Client: The target is a CopG family transcriptional regulator from Actinomycetes.

Target sequence: MAEQPAEKKRHTTPRPIRVPDPLWQAYGRVCERLGTDRTADVLDHMKARIQEHGTDEDRADLARAEQEVAERRARKGGRPKAEPAADS

Starting nanobody: QVQLVESGGGLVQAGGSLRLSCTASGRTFGIRAMAWFRQAPGKEREFLATVRFDKDKLYYMDSVKGRFTISRDKGKNTVYLQMDSLKPEDTAVYYCTARDKDDKFNTYWGQGTQVTVSS

Co-folded model of the target and the binder:
Amino acid sequence: MAEQPAEKKRHTTPRPIRVPDPLWQAYGRVCERLGTDRTADVLDHMKARIQEHGTDEDRADLARAEQEVAERRARKGGRPKAEPAADS
Amino acid sequence: QVQLVESGGGLVQAGGSLRLSCTASGRTFGIRAMAWFRQAPGKEREFLATVRFDKDKLYYMDSVKGRFTISRDKGKNTVYLQMDSLKPEDTAVYYCTARDKDDKFNTYWGQGTQVTVSS
Repeated sequence: MAEQPAEKKRHTTPRPIRVPDPLWQAYGRVCERLGTDRTADVLDHMKARIQEHGTDEDRADLARAEQEVAERRARKGGRPKAEPAADS
Repeated sequence: QVQLVESGGGLVQAGGSLRLSCTASGRTFGIRAMAWFRQAPGKEREFLATVRFDKDKLYYMDSVKGRFTISRDKGKNTVYLQMDSLKPEDTAVYYCTARDKDDKFNTYWGQGTQVTVSS
């Protein structure tokens, strides 16, 4: 049985929260107008709180999270190049 | 990863016009939205306008609607803010933001461009 290596995760763990429907819908419309979405805006808030109020250890964890996301995007970003199309 | 560069700021007399531009560069899977914010000294940052590339929709704050126009160059990751009928209270640092496709974690911000409107 393989141990669970920390670096082999393929996706971020979902973290469920309970949100009243009218709050969820109103927040969704606000985010739409701001050019973002609910998840992205919540993540921005979490990062801001850690930067402003966190300890050095908390900010180090944020940096590690930023690195994990960057590494996943680098692996995902390499869509295999399609065969060259013969265009004029 | 994505870098934003604003330009077009400067000093202008009240009633005048300026056109700001912002270009997103670097590694992207497709910019899905760009927006403009501003911040005057001693005030909180204020949303102004958004263009959603994925939906081809524009949004404006009521306070600038009719005076400011957001647009984009469909051939580039570039957004513009045309500012007409400028007032001294429009004096602020103007920031561009961008969101990349399938990126919930990162919001990209430019370093800002100063707009100063004199009486």

Consultant: Every structure and binding effect discussed here is computed, not measured.

Client: Numbering each chain sequentially, the first mutation is R32→Y in the nanobody's CDR1, where the arginine forms a salt bridge with the target's D37. How does it fare?

Consultant: It scores above the starting design and becomes the baseline. Y32 hydrogen-bonds to D37 and rests against the target's T36, so the ring may add packing while keeping a polar link. The pose also shifts, bringing the binder's T50 against the target's G35 and costing some contacts, including a salt bridge to the target's E32, so the gain may not be purely local.

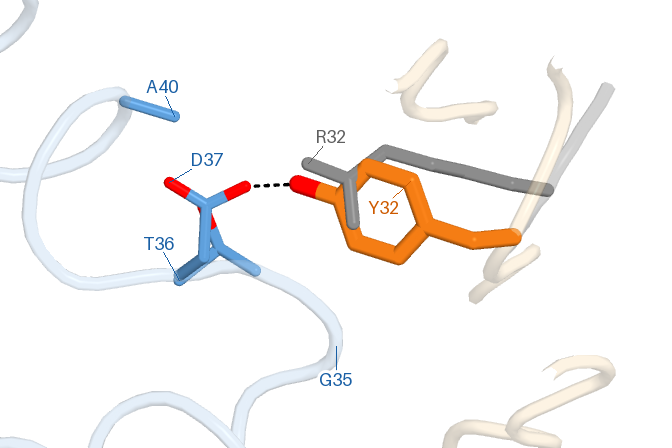
R32→Y beside the target's T36 and D37, with the old side chain in gray, the new one in orange and target residues in blue. Throughout, dashed lines are the polar contacts of just the one model drawn; only those that persist from model to model count as bonds in the text.

Client: In CDR3, F105 lies against the target's K47, A65, E66 and V69, and its backbone hydrogen-bonds to K47. What about F105→L?

Consultant: It scores level with the baseline, so F105 stays. Leucine keeps those contacts and adds the target's L43. This patch between helices seems to accept a hydrophobic side chain whether or not it is aromatic.

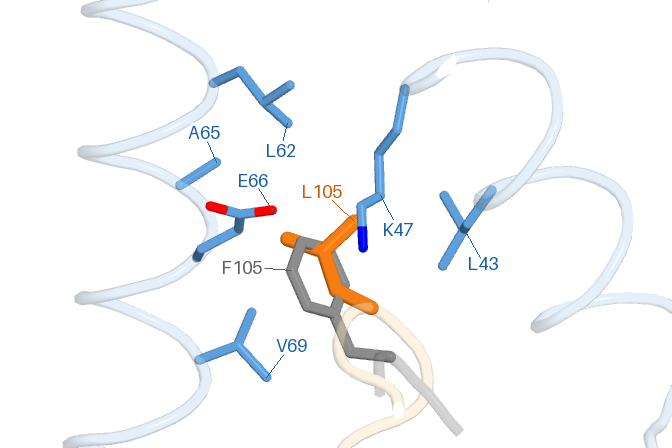
F105→L among the target's L43, K47, A65, E66 and V69.

Client: D100, also in CDR3, makes a salt bridge with the target's R73. What does D100→F do?

Consultant: It is expected to hurt badly. No reliable pose emerges, leaving no contacts to interpret. One possibility is that the loop cannot accommodate a bulky hydrophobic ring at this polar spot.

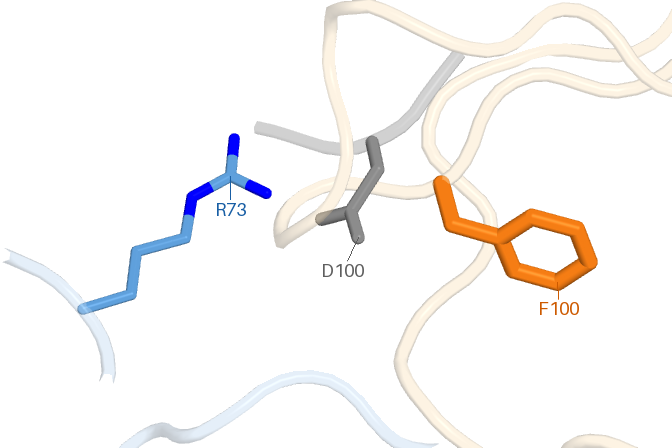
D100→F near the target's R73.

Client: CDR1's R27 hydrogen-bonds to the backbone of the target's R73 and touches G77, with its positive charge close to that of R73. How does R27→E compare?

Consultant: Predicted binding is about the same, and the baseline keeps R27. Glutamate replaces the like-charge pairing with a salt bridge to R73, but gives up the backbone bond and the G77 contact. Those effects may cancel.

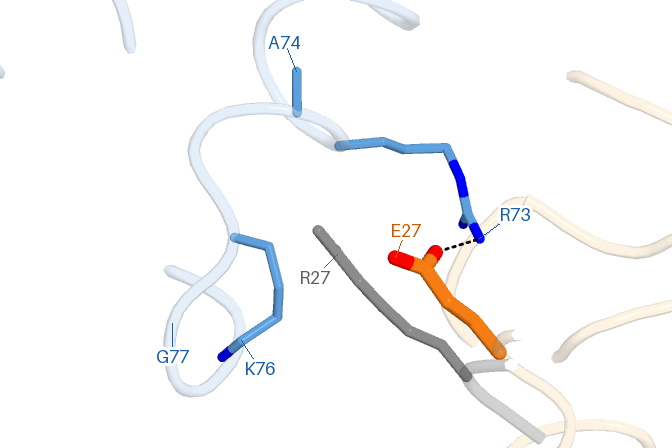
R27→E with the target's R73, K76 and G77.

Client: R99 in CDR3 sits against the target's T36 and A40 and forms a salt bridge with D44. What happens with R99→E?

Consultant: The mutant scores far below the baseline and cannot be placed on the target with confidence. A plausible cause is repulsion, since it brings a negative charge toward the acidic D44.

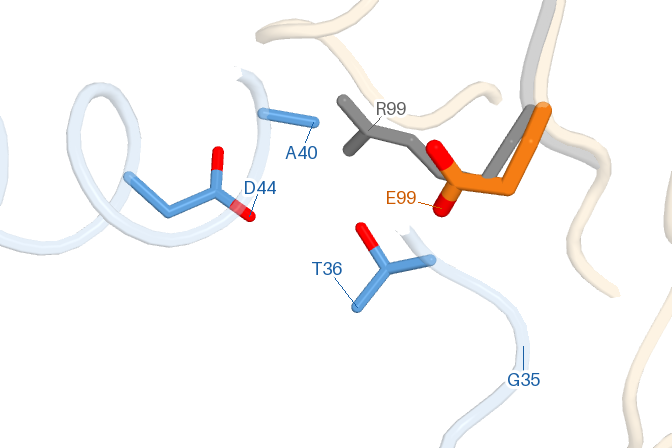
R99→E laid onto the earlier design's pose, with the target's T36, A40 and D44.

Client: CDR3's D102 bonds to the target's R73 through its backbone. And D102→S?

Consultant: The modelled interaction is essentially unchanged, so the mutation is not kept. Serine preserves the backbone bond and adds a side-chain hydrogen bond to R73. The aspartate's charge appears dispensable.

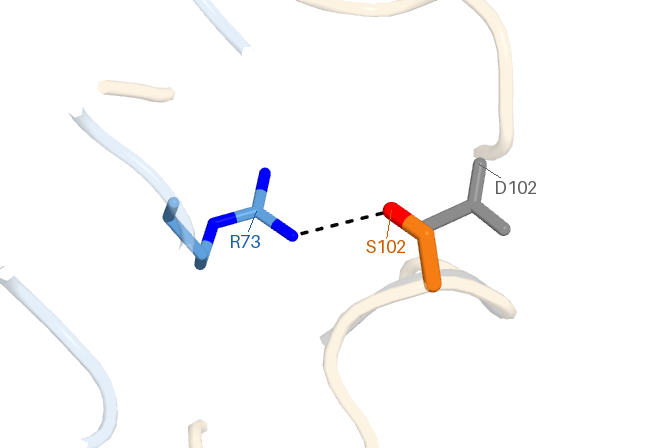
D102→S beside the target's R73.

Client: Back at D100 and its salt bridge to the target's R73, what comes of D100→N?

Consultant: It performs on a par with the baseline in silico, and D100 remains. Asparagine makes no lasting contact with the target, so that salt bridge seems to matter little. This suggests that phenylalanine's trouble is its bulk or hydrophobicity rather than the missing charge.

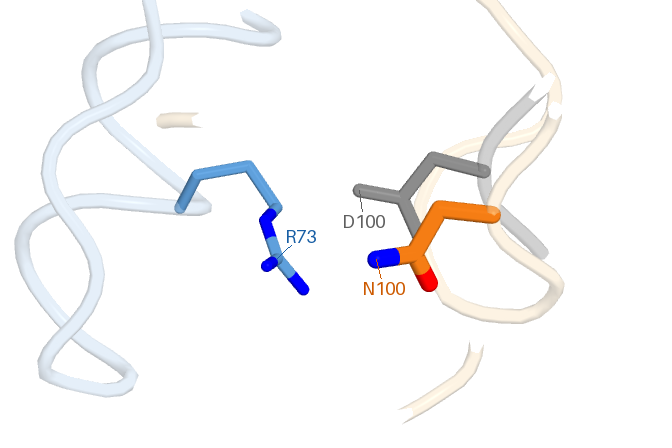
D100→N near the target's R73.

Client: In CDR2, R52 lies against the target's E32 and hydrogen-bonds to the backbone of both E32 and T36. How does R52→K do?

Consultant: It is predicted to bind more weakly. Lysine keeps the E32 backbone bond, gains a salt bridge there and touches the target's G35, but loses the bond to T36. The binder's Y32 also loses its contacts with T36 and D37. Charge alone apparently cannot replace arginine's branched tip, which can donate hydrogen bonds to separate backbone sites.

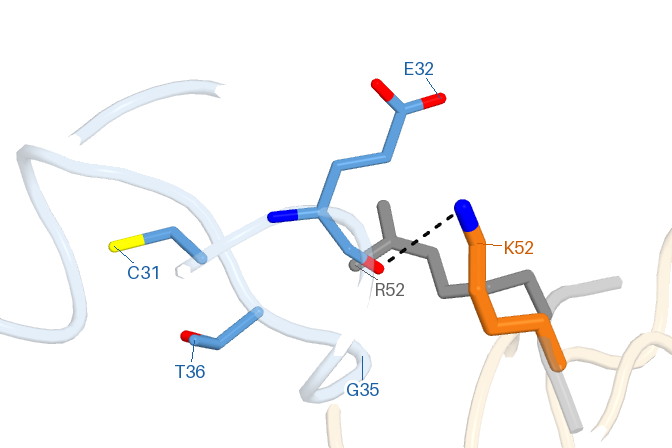
R52→K with the target's E32, G35 and T36.

Client: Suppose those same backbone bonds are left to a neutral side chain, with R52→Q?

Consultant: This mutant underperforms the baseline in silico. Glutamine still touches the target's E32 and bonds to its backbone, but not to T36, and the binder's K55 and Y59 lose contacts with E32. Being shorter, it probably cannot span the site.

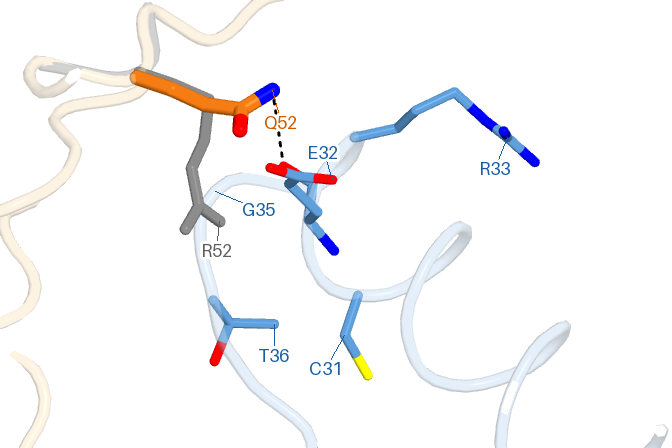
R52→Q with the target's E32, R33 and T36.

Client: K104 in CDR3 runs along the target's D37, T39 and A40, forming a salt bridge with D37. What is the effect of K104→I?

Consultant: The modelled interaction gets weaker. Isoleucine touches only the target's L43, and the salt bridge from the binder's R99 to the target's D44 disappears too. A hydrophobic contact seems a poor trade for lysine's reach and charge.

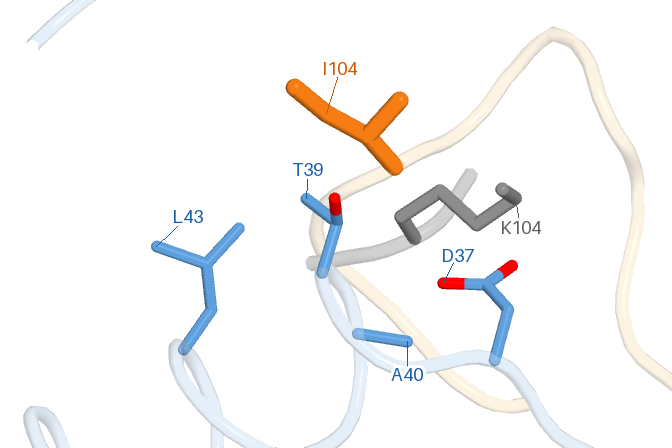
K104→I with the target's D37, T39, A40 and L43.

Client: And reversing the charge that faces the target's D37, with K104→D?

Consultant: That scores far below the baseline. Aspartate touches the target's T39 but puts a negative charge next to D37, likely turning attraction into repulsion. R99 again loses its bridge to D44.

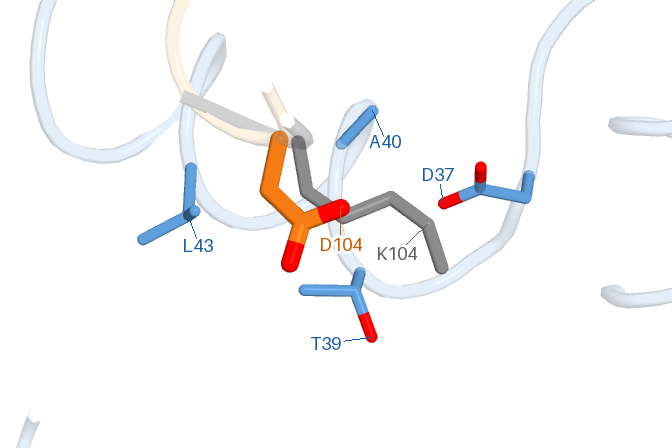
K104→D near the target's D37 and T39.

Client: What about K104→L, at the same position beside the target's D37, T39 and A40?

Consultant: Much weaker binding is predicted. Leucine keeps the packing on T39 and A40 but has no link to D37. Every replacement here loses that salt bridge, which points to its importance, though the contacts don't explain why leucine fares worse than isoleucine.

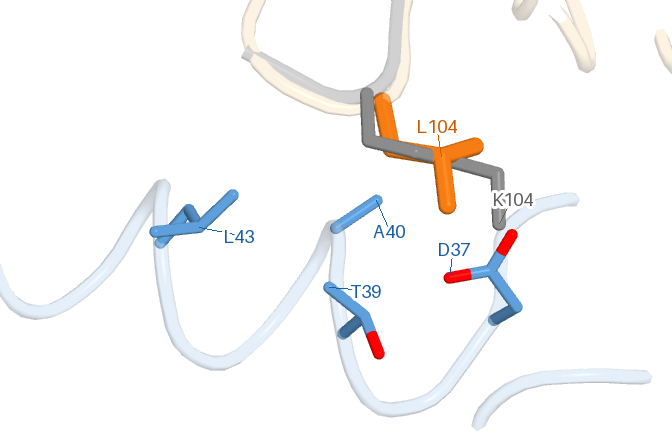
K104→L with the target's D37, T39 and A40.

Client: CDR2's Y59 rests on the target's E32 and R33 and hydrogen-bonds to E32. How does Y59→W turn out?

Consultant: It is expected neither to help nor to hurt, so Y59 stays. Tryptophan loses the E32 contacts but still lies against R33, which the binder's T50 now touches as well. An aromatic face may count for more here than the hydroxyl's hydrogen bond.

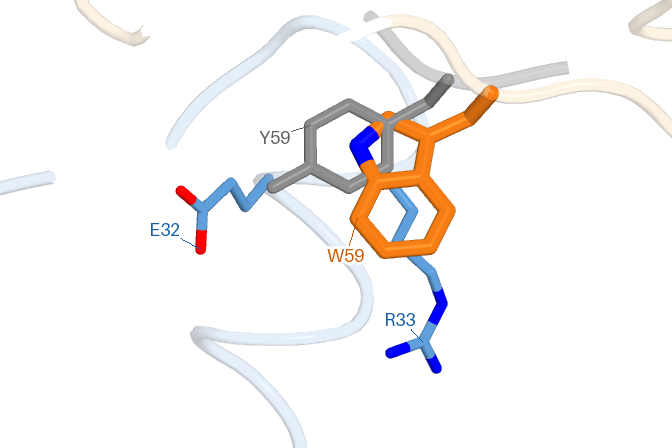
Y59→W beside the target's E32 and R33.

Client: Returning to F105, which packs against the target's K47, A65, E66 and V69, what does F105→E give?

Consultant: The modelled interaction gets much weaker. Glutamate keeps the backbone bond to K47 and touches the target's L43 and V69, but loses the packing on K47, A65 and E66. Since leucine is tolerated, the likely problem is a charge on a largely hydrophobic patch, with the acidic E66 nearby.

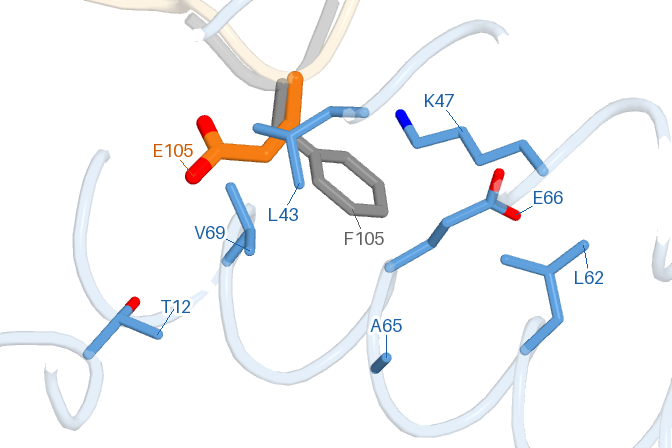
F105→E among the target's L43, K47, E66 and V69.

Client: Y108 in CDR3 only grazes the target's R73. Does Y108→I change anything?

Consultant: It scores about even with the baseline and is not carried forward. Isoleucine has no persistent target contact, consistent with a position at the fringe of the interface.

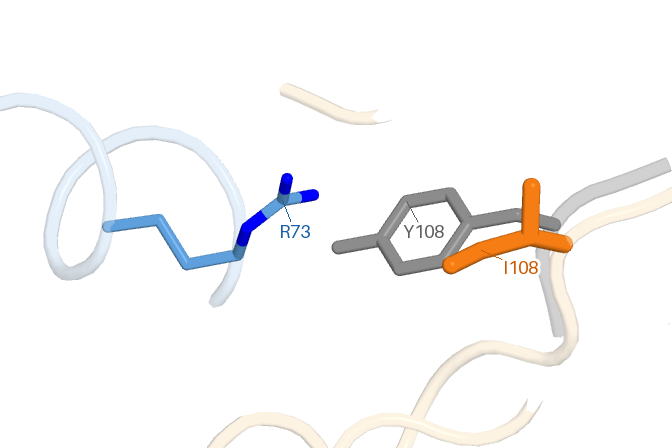
Y108→I near the target's R73.

Client: With R52 bonding to the target's backbone at E32 and T36, what is the result of R52→N?

Consultant: It is expected to hurt. Asparagine makes neither bond and only brushes E32, and the binder's Y59 loses its hold on E32 too. Lysine, glutamine and asparagine all miss the T36 backbone, which suggests that arginine's length and shape both matter.

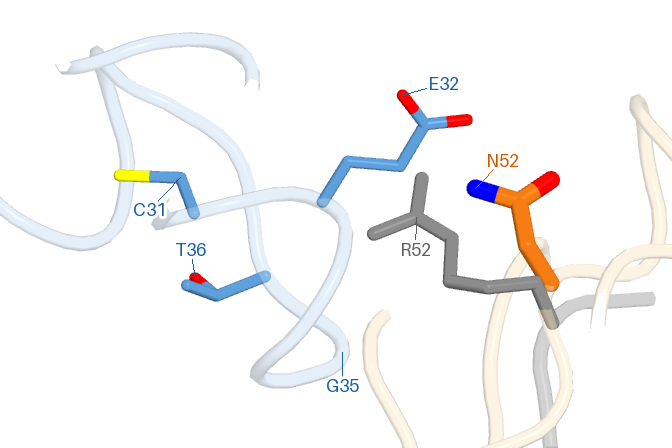
R52→N with the target's E32, G35 and T36.

Client: Y59 contacts the target's acidic E32 and basic R33. What about Y59→K?

Consultant: It underperforms severely in silico, with no dependable pose. Lysine could in principle pair with E32, but it removes the ring that tyrosine and tryptophan both lay against R33 and brings a like charge near that arginine. Either might be responsible.

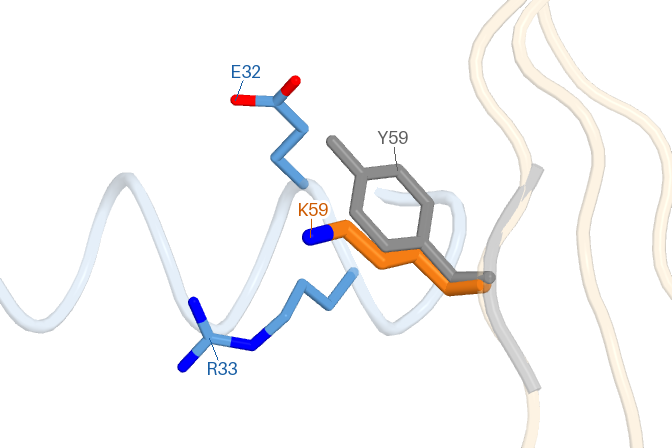
Y59→K laid onto the earlier design's pose, beside the target's E32 and R33.

Client: T50 in CDR2 sits against the target's G35. How does T50→F fare?

Consultant: It scores far below the baseline, and its placement on the target is uncertain. Glycine has no side chain, so the target's backbone comes close here, probably leaving too little room for a phenyl ring.

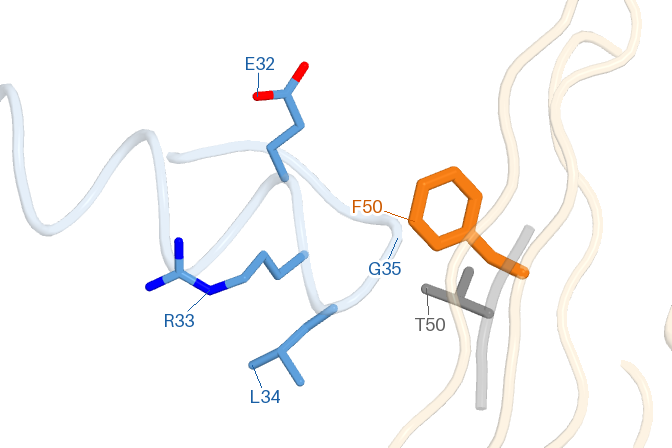
T50→F with the target's R33, L34 and G35.

Client: Take R99 again, with its packing on the target's T36 and A40 and its salt bridge to D44. What does R99→H do?

Consultant: It is predicted to bind more tightly and becomes the baseline. Histidine gives up the salt bridge but packs on T36 and hydrogen-bonds to both T36 and the backbone of the target's G35. The binder's Y32 gains a bond to the D37 backbone, and its T107 regains one to D44. A compact ring able to hydrogen-bond seems to suit this loop better than a long cation. It also suggests that glutamate's problem is its negative charge rather than the lost bridge.

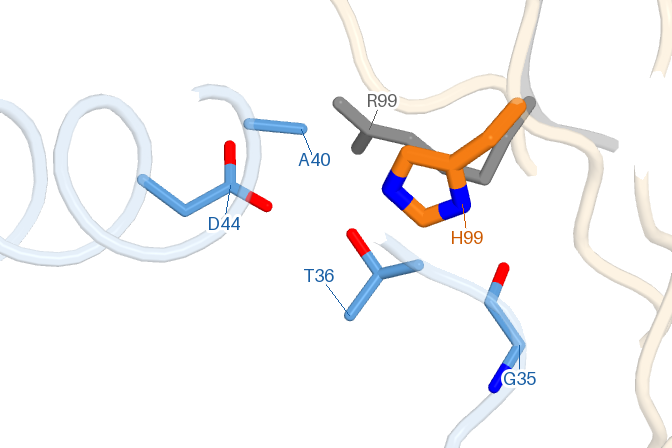
R99→H with the target's G35, T36, A40 and D44.

Client: Which design comes out best overall?

Consultant: The one carrying R32→Y and R99→H. It scores far above the starting nanobody, and its interface is predicted with confidence.

Final sequence: QVQLVESGGGLVQAGGSLRLSCTASGRTFGIYAMAWFRQAPGKEREFLATVRFDKDKLYYMDSVKGRFTISRDKGKNTVYLQMDSLKPEDTAVYYCTAHDKDDKFNTYWGQGTQVTVSS

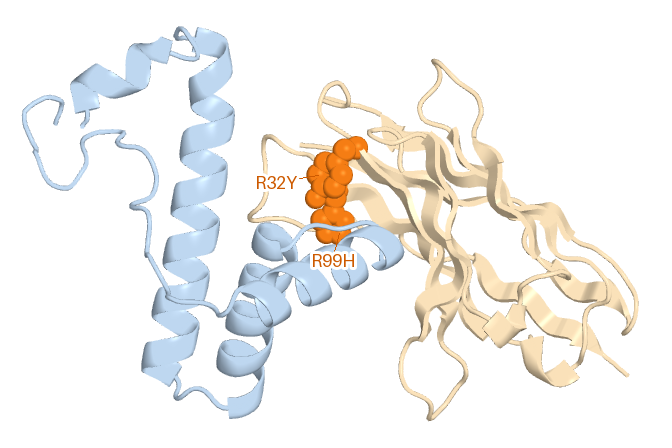
The whole final complex, with the target in pale blue, the binder in pale orange and the side chains that differ from the start as orange spheres.

Client: What does this target want from a binder?

Consultant: The predictions favor close hydrogen bonding and packing along the target's E32 to D37, where a helix runs into a loop. On the binder, that means tyrosine at 32 and histidine at 99 against the loop, arginine at 52 to reach the backbone of E32 and T36, and lysine at 104 to pair with D37. They also favor a small residue such as threonine at 50, an aromatic at 59 against the target's R33, and phenylalanine or leucine at 105 on the patch around the target's A65 and V69.

Binder positions 27, 100, 102 and 108, near the target's R73, tolerate some substitutions, but none of those tried brings a predicted gain. The changes to avoid, by these predictions, are acidic residues at 99, 104 or 105, bulky rings at 50 or 100, lysine at 59, hydrophobic replacements at 104 and shorter side chains at 52.